Substitutions in a nanobody against an HMA domain-containing protein

Target, an HMA domain-containing protein: MKKIKLLIDGMHCASCASNIERSVRKVPGVKEVSVSLMLKKGTVEAEDSVTPEELKKAVLRAGYKASVE

Starting nanobody, numbered sequentially along the chain: QVQLQESGGGLVQAGGSLRLSCAASGRIDNLLMMGWYRQAPGKERELVATINSLGDISYADSVRGRFTIARDNAKNTVYLQMNSLNPEDTAVYYCNARLTDDDDDELYEYWGQGTQVTVSS

Folding the sequences together gives this model.
Amino acid sequence: MKKIKLLIDGMHCASCASNIERSVRKVPGVKEVSVSLMLKKGTVEAEDSVTPEELKKAVLRAGYKASVE
Amino acid sequence: QVQLQESGGGLVQAGGSLRLSCAASGRIDNLLMMGWYRQAPGKERELVATINSLGDISYADSVRGRFTIARDNAKNTVYLQMNSLNPEDTAVYYCNARLTDDDDDELYEYWGQGTQVTVSS
């Protein structure tokens, strides 16, 4: 298990954060995700096989831009 | 090149309804999100509602329960049904689209020209 931290741009409301969490949870191997609107950050707990690129693409599919901290 | 064509704004009495439309056209490779923002005189632009390609929807708290966003995938068009309007909803409403090219993972953002919604008491 590992923790990956994301910086997320473009969130303007609480449901934006929830939508990002939903998209990230669909990535196989993701166990927990928490997205903070106030901090513009996400914390992801995932199996070691999950790559930062898979997570960034999941955020992009939700309509937002992420980078790895 | 993407163009956003807005329609449906106007003058309405408090308690009334309006429906805004925004159609996206041009070169659209991967349309990820469409939505509506608004800006009232002297205020910052604020989010109203979004819908992404996955079907996820977001609303500002101030419009939840009164406004409904919907998307027609066949027409690349987004709608905003605005019910129970009050004078505080008076603003210019802007359509927004976010997409990527097939060539890169960069997120591009486009805005419509804006449509005025005026709610009289």

All structures and binding effects here were computed rather than measured, and may be mistaken.

1. The first design combined S58G in CDR2 with R98H in CDR3. Binder Ser58 had hydrogen-bonded to Ser15 and Asn19 on a target helix, and Arg98 to the backbone of target Gly63. Against the starting nanobody, the pair was computed to be unfavorable. No reliable binding pose emerged, perhaps because two polar anchors were removed together.

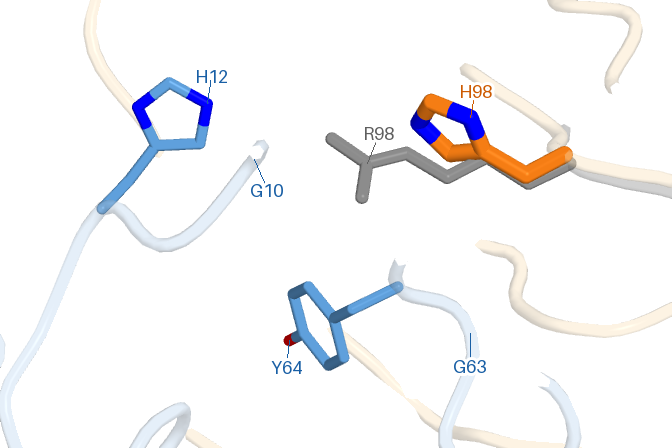
R98H overlaid on the earlier pose near target His12 and Gly63, with the old side chain gray, the new one orange and target residues blue. In every panel, a dashed line is a polar contact in that particular model; only those that persist from model to model count as bonds in the text.

2. S58P and R98E replaced the same hydrogen-bonding residues of the starting nanobody. This pair was also computed to be unfavorable, and its placement was uncertain. Proline restricts the backbone and glutamate cannot donate a hydrogen bond to a carbonyl, so either could have been responsible.

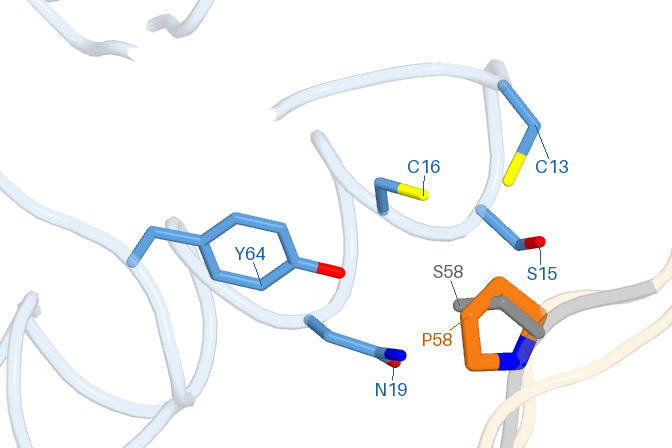
S58P overlaid on the earlier pose near target Ser15 and Asn19.

3. S58H alone exchanged the serine bonded to target Ser15 and Asn19 for a ring. The computed effect was unfavorable, with no dependable pose. Histidine may have fitted poorly against the helix.

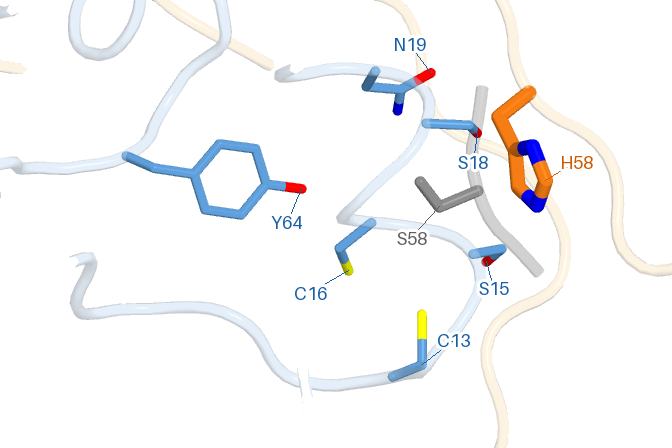
S58H beside target Ser15, Cys16 and Asn19.

4. N52Y and D56Q altered CDR2, where Asn52 had hydrogen-bonded to the backbone of target Ala62, and Asp56 had touched target Asn19 and formed a salt bridge with Arg22. Together they were computed to be unfavorable. The complex could not be modelled confidently, leaving added bulk and lost charge as possible causes.

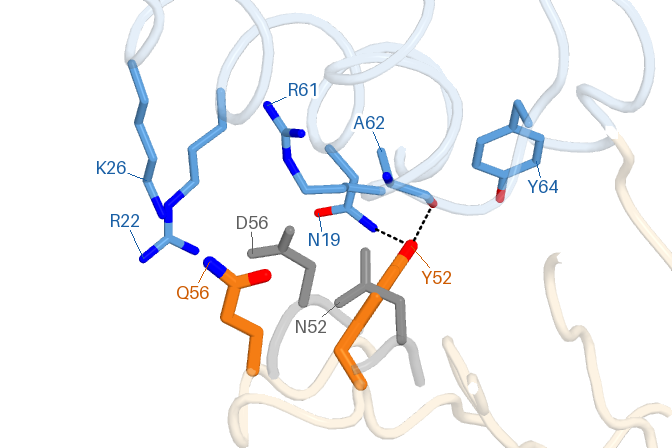
N52Y and D56Q near target Asn19, Arg22 and Ala62.

5. In CDR1, M33I replaced a methionine lying against the target loop residues Gly63 and Tyr64. The prediction was unfavorable and offered no convincing pose. Flexible methionine may have followed this surface better than branched isoleucine could.

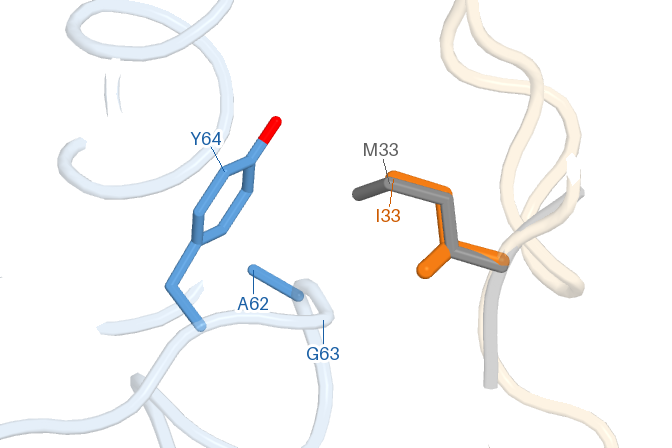
M33I beside target Gly63 and Tyr64.

6. D56E lengthened the acidic side chain that met target Asn19 and Arg22. It was computed to be neutral, so the starting nanobody remained the current lead. Glutamate kept both interactions, although contacts elsewhere with target Cys13, Leu60 and Arg61 disappeared. The retained salt bridge probably made the extra length tolerable.

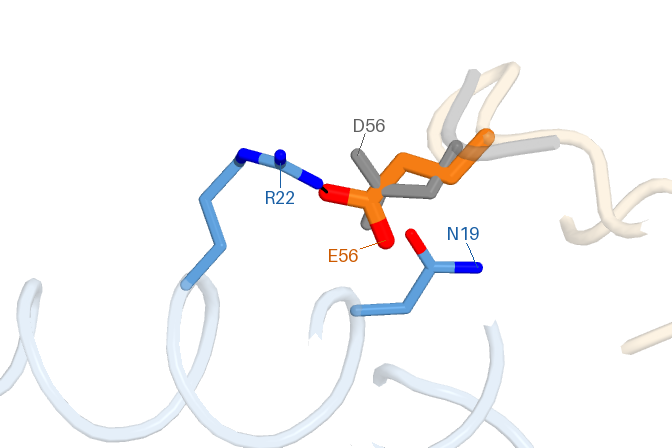
D56E with target Asn19 and Arg22.

7. R98Y put an aromatic residue in place of the arginine bonded to the backbone of target Gly63. The computed result was essentially unchanged, and the substitution was not kept. In a different pose, Tyr98 rested on target Leu60 and hydrogen-bonded to Lys65, which may have offset the lost bond.

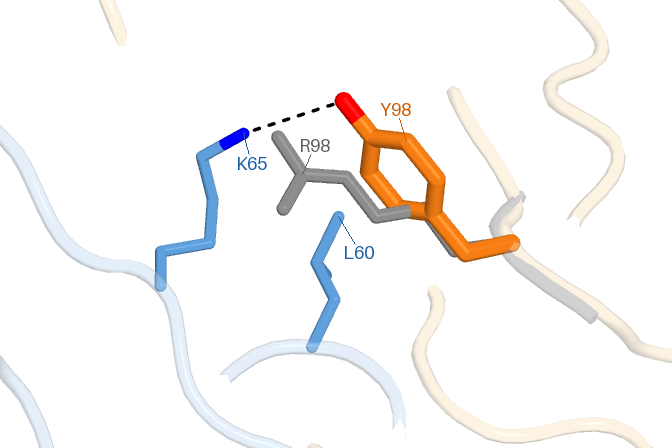
R98Y near target Leu60 and Lys65, with the old binder overlaid on the new pose.

8. R98L exchanged that same arginine, the partner of target Gly63, for leucine. This was computed to be unfavorable, and no trustworthy pose was found. Leucine's side chain cannot hydrogen-bond, suggesting that the position benefited from a far-reaching donor such as arginine or tyrosine.

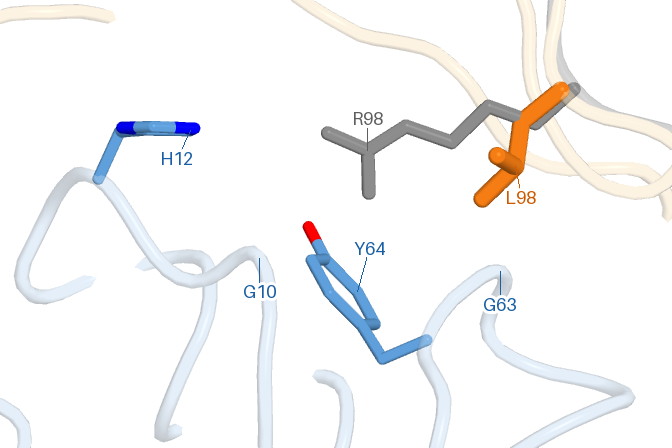
R98L overlaid on the earlier pose near target Gly63 and Tyr64.

9. D105Q changed a CDR3 aspartate that touched target Leu60 and made a backbone hydrogen bond to Lys65. Computed to be favorable, this design became the current lead. Gln105 kept the backbone bond and traded the Leu60 contact for a hydrogen bond to target Glu53, while binder Asp104 settled against target Lys57. Removing a negative charge near Glu53 plausibly eased repulsion from this very acidic loop.

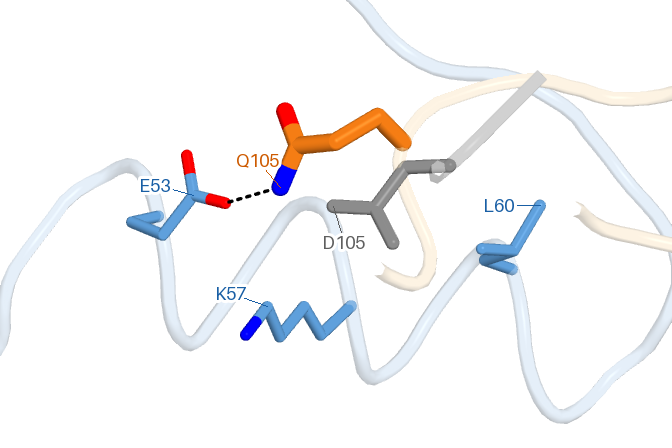
D105Q with target Glu53, Lys57 and Leu60.

10. With Gln105 carried forward, S58I replaced the serine bonded to target Ser15 and Asn19. The computed effect was neutral, and the current lead stood. Ile58 lay against target Cys13, Ser15, Cys16 and Asn19, while binder Leu47 lost its Cys13 contact. The new packing apparently just balanced what was given up.

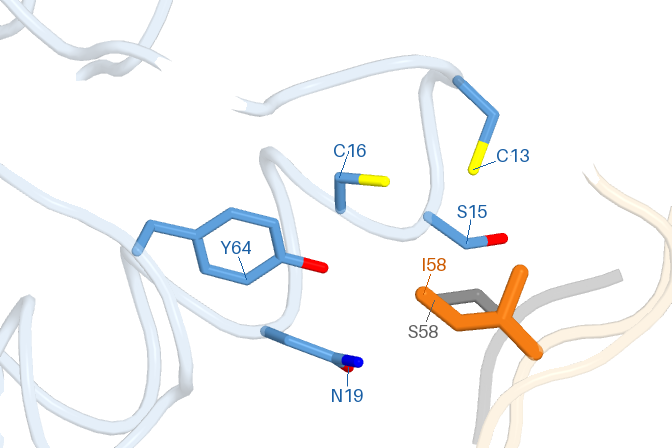
S58I among target Cys13, Ser15, Cys16 and Asn19.

11. S58L removed the same hydroxyl and its bonds to target Ser15 and Asn19. It was computed to be unfavorable. Leu58 contacted target Ser15, Cys16 and Asn19 but, unlike isoleucine, not Cys13. Since these two side chains are equal in size, shape probably separated them.

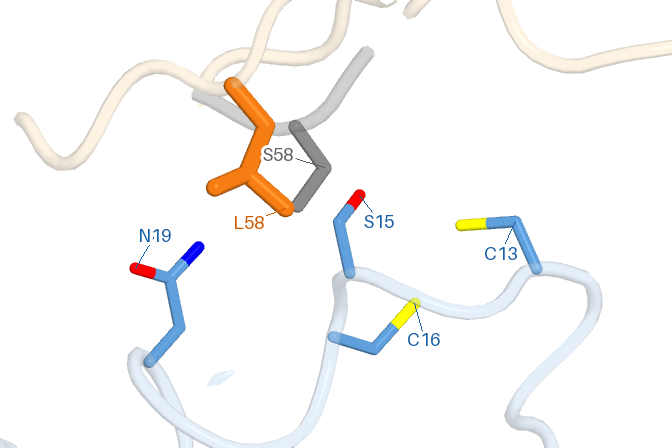
S58L near target Ser15, Cys16 and Asn19.

12. S58A came with D104F, replacing the serine bonded to target Ser15 and Asn19 and the aspartate resting on target Lys57. The combination was computed to be favorable and became the current lead. Ala58 touched Ser15, Phe104 covered target Lys57 and Leu60, and the binder's framework Arg64 gained a hydrogen bond to Ser15. Burying Leu60 under a ring may have helped, but neither substitution was tested alone.

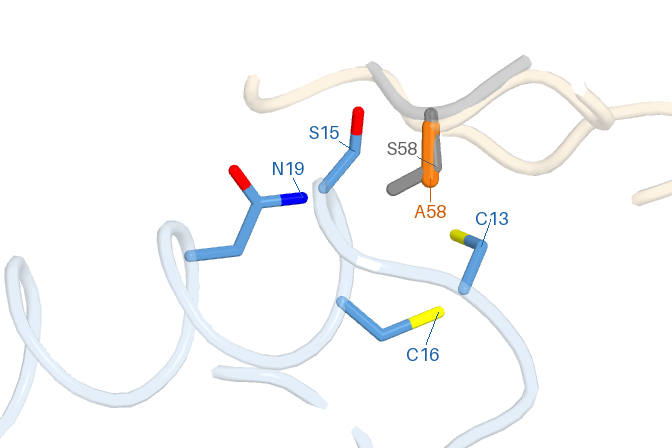
S58A beside target Ser15 and Asn19.

13. The next design paired D56R with L107Y. Asp56 had formed the salt bridge to target Arg22, and Leu107 in CDR3 had nestled against target Leu60, Tyr64 and Lys65. The computed outcome was strongly unfavorable. Tyr107 kept those partners, but Arg56 brought positive charge close to target Arg22 and Lys26, and binder Gln105 and Glu106 lost their bonds to Lys65. Repulsion was a likely contributor.

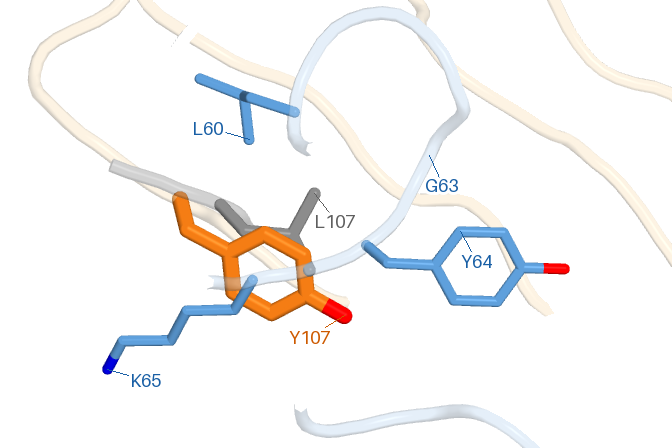
L107Y with target Leu60, Tyr64 and Lys65.

14. S53I and L54Q changed neighbors in CDR2, where Ser53 had only grazed target Arg61 and Leu54 had leaned on it. The pair was computed to be favorable and was carried into the current lead. Ile53 stayed peripheral, whereas Gln54 kept the packing and added hydrogen bonds to target Ser23 and the Arg61 backbone. Binder Leu47 lost contact with target His12. The new amide bonds offered a plausible explanation, though a contribution from Ile53 could not be excluded.

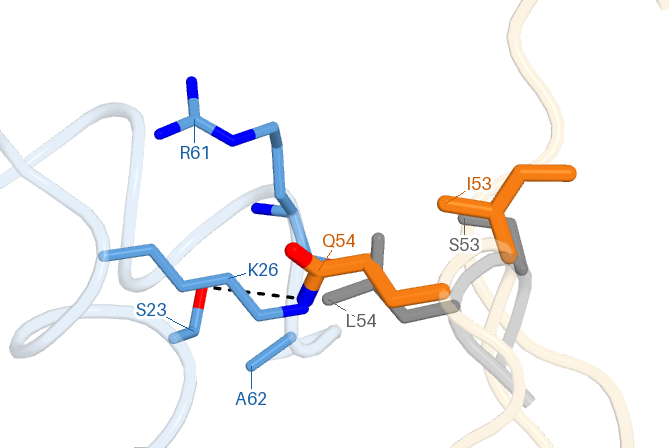
S53I and L54Q near target Ser23 and Arg61.

15. D56R and L107Y were applied again to this new background, where Asp56 still paired with target Arg22 and Leu107 still met target Leu60, Tyr64 and Lys65. The prediction was unfavorable. Tyr107 hydrogen-bonded to target Asp9, and binder Arg98 to the backbone of target Gly10. However, Arg56 sat near the like charge of Arg22, and binder Gln54 lost its bond to target Arg61. These costs seemingly outweighed the gains.

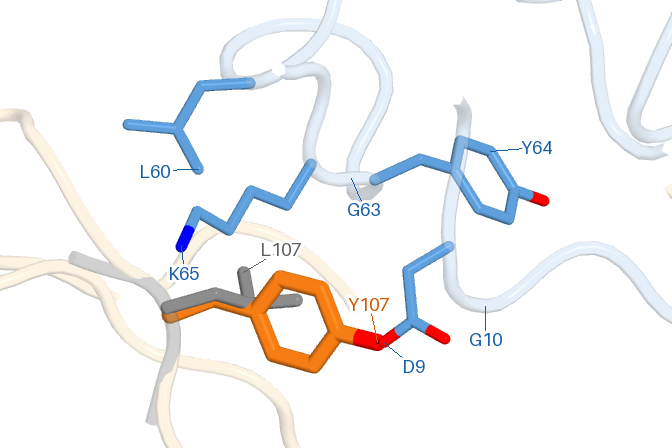
L107Y with target Asp9, Leu60, Tyr64 and Lys65.

16. T100W and F104W enlarged two CDR3 residues that touched target Leu60, with Phe104 also reaching Lys57. The design was computed to be strongly unfavorable. Trp100 still met Leu60, but Trp104 made no lasting contact and binder Leu107 came off Leu60. Two large rings may have crowded this patch, and new hydrogen bonds to target His12 and Gly10 did not compensate.

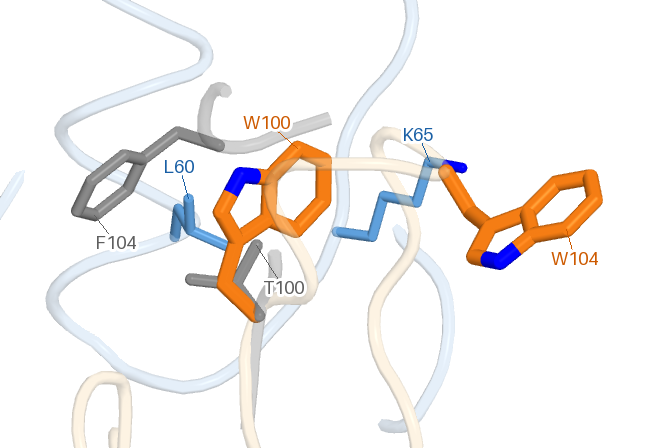
T100W and F104W near target Leu60 and Lys65, with the old binder overlaid on the new pose.

17. D56G and A58T replaced the aspartate paired with target Arg22 and the alanine touching target Ser15. Their computed effect was unfavorable. Thr58 reached target Cys13, Ser15 and Cys16, but Gly56 merely brushed Asn19, and binder Gln54 lost its bond to target Arg61. The missing salt bridge was a likely cause, although it was not isolated.

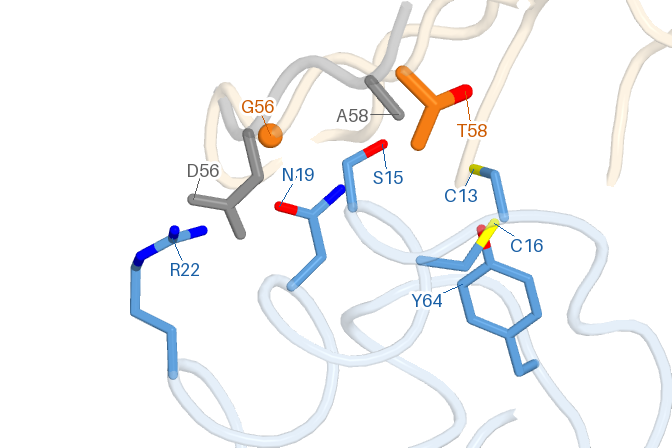
D56G and A58T near target Ser15, Cys16, Asn19 and Arg22.

18. Y59L changed a CDR2 tyrosine that scarcely reached target Ser15, while L107E changed the leucine against target Leu60, Tyr64 and Lys65. This design was computed to be highly unfavorable. Leu59 remained marginal, and Glu107 retained only Leu60. A carboxylate probably suited this largely nonpolar patch poorly, though losing Tyr59 may also have mattered.

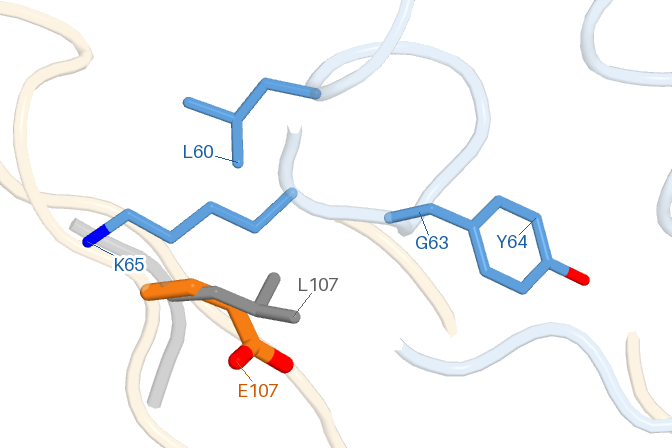
L107E near target Leu60, Tyr64 and Lys65.

The best design overall was design 14, carrying S53I, L54Q, S58A, D104F and D105Q. It was computed to be far more favorable than the start, with moderate confidence in its modelled interface.

Final sequence: QVQLQESGGGLVQAGGSLRLSCAASGRIDNLLMMGWYRQAPGKERELVATINIQGDIAYADSVRGRFTIARDNAKNTVYLQMNSLNPEDTAVYYCNARLTDDDFQELYEYWGQGTQVTVSS

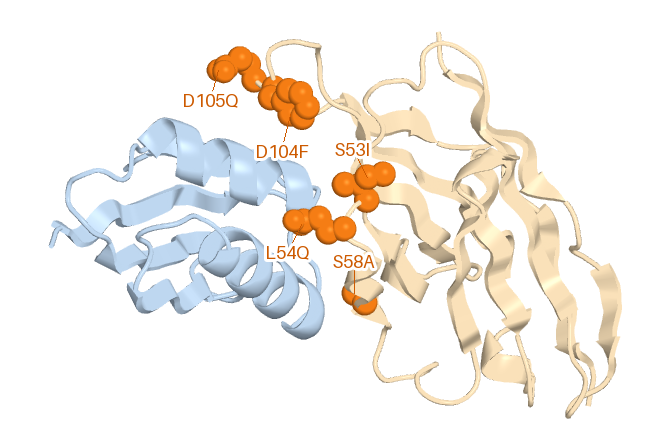
The final complex, with the target pale blue, the binder pale orange and side chains that differ from the start as orange spheres.

The predictions favored a binder that covered target Leu60 and the adjacent Gly63 and Tyr64 with mostly nonpolar side chains: Leu32, Met33, Thr100, Phe104 and Leu107. Around that patch, they favored acids at binder positions 56 and 106, facing target Arg22 and Lys65, and a neutral amide at 105. Binder Asn52, Gln54 and Arg98 supplied hydrogen bonds to the target backbone at Ala62, Arg61 and Gly63, respectively. Position 58 accommodated serine, alanine or isoleucine.

The predictions disfavored histidine or leucine at binder position 58, isoleucine at 33 and leucine at 98. On the less direct evidence of paired substitutions, they also argued against removing or reversing the charge at 56, placing an acid at 107, or putting tryptophans at both 100 and 104.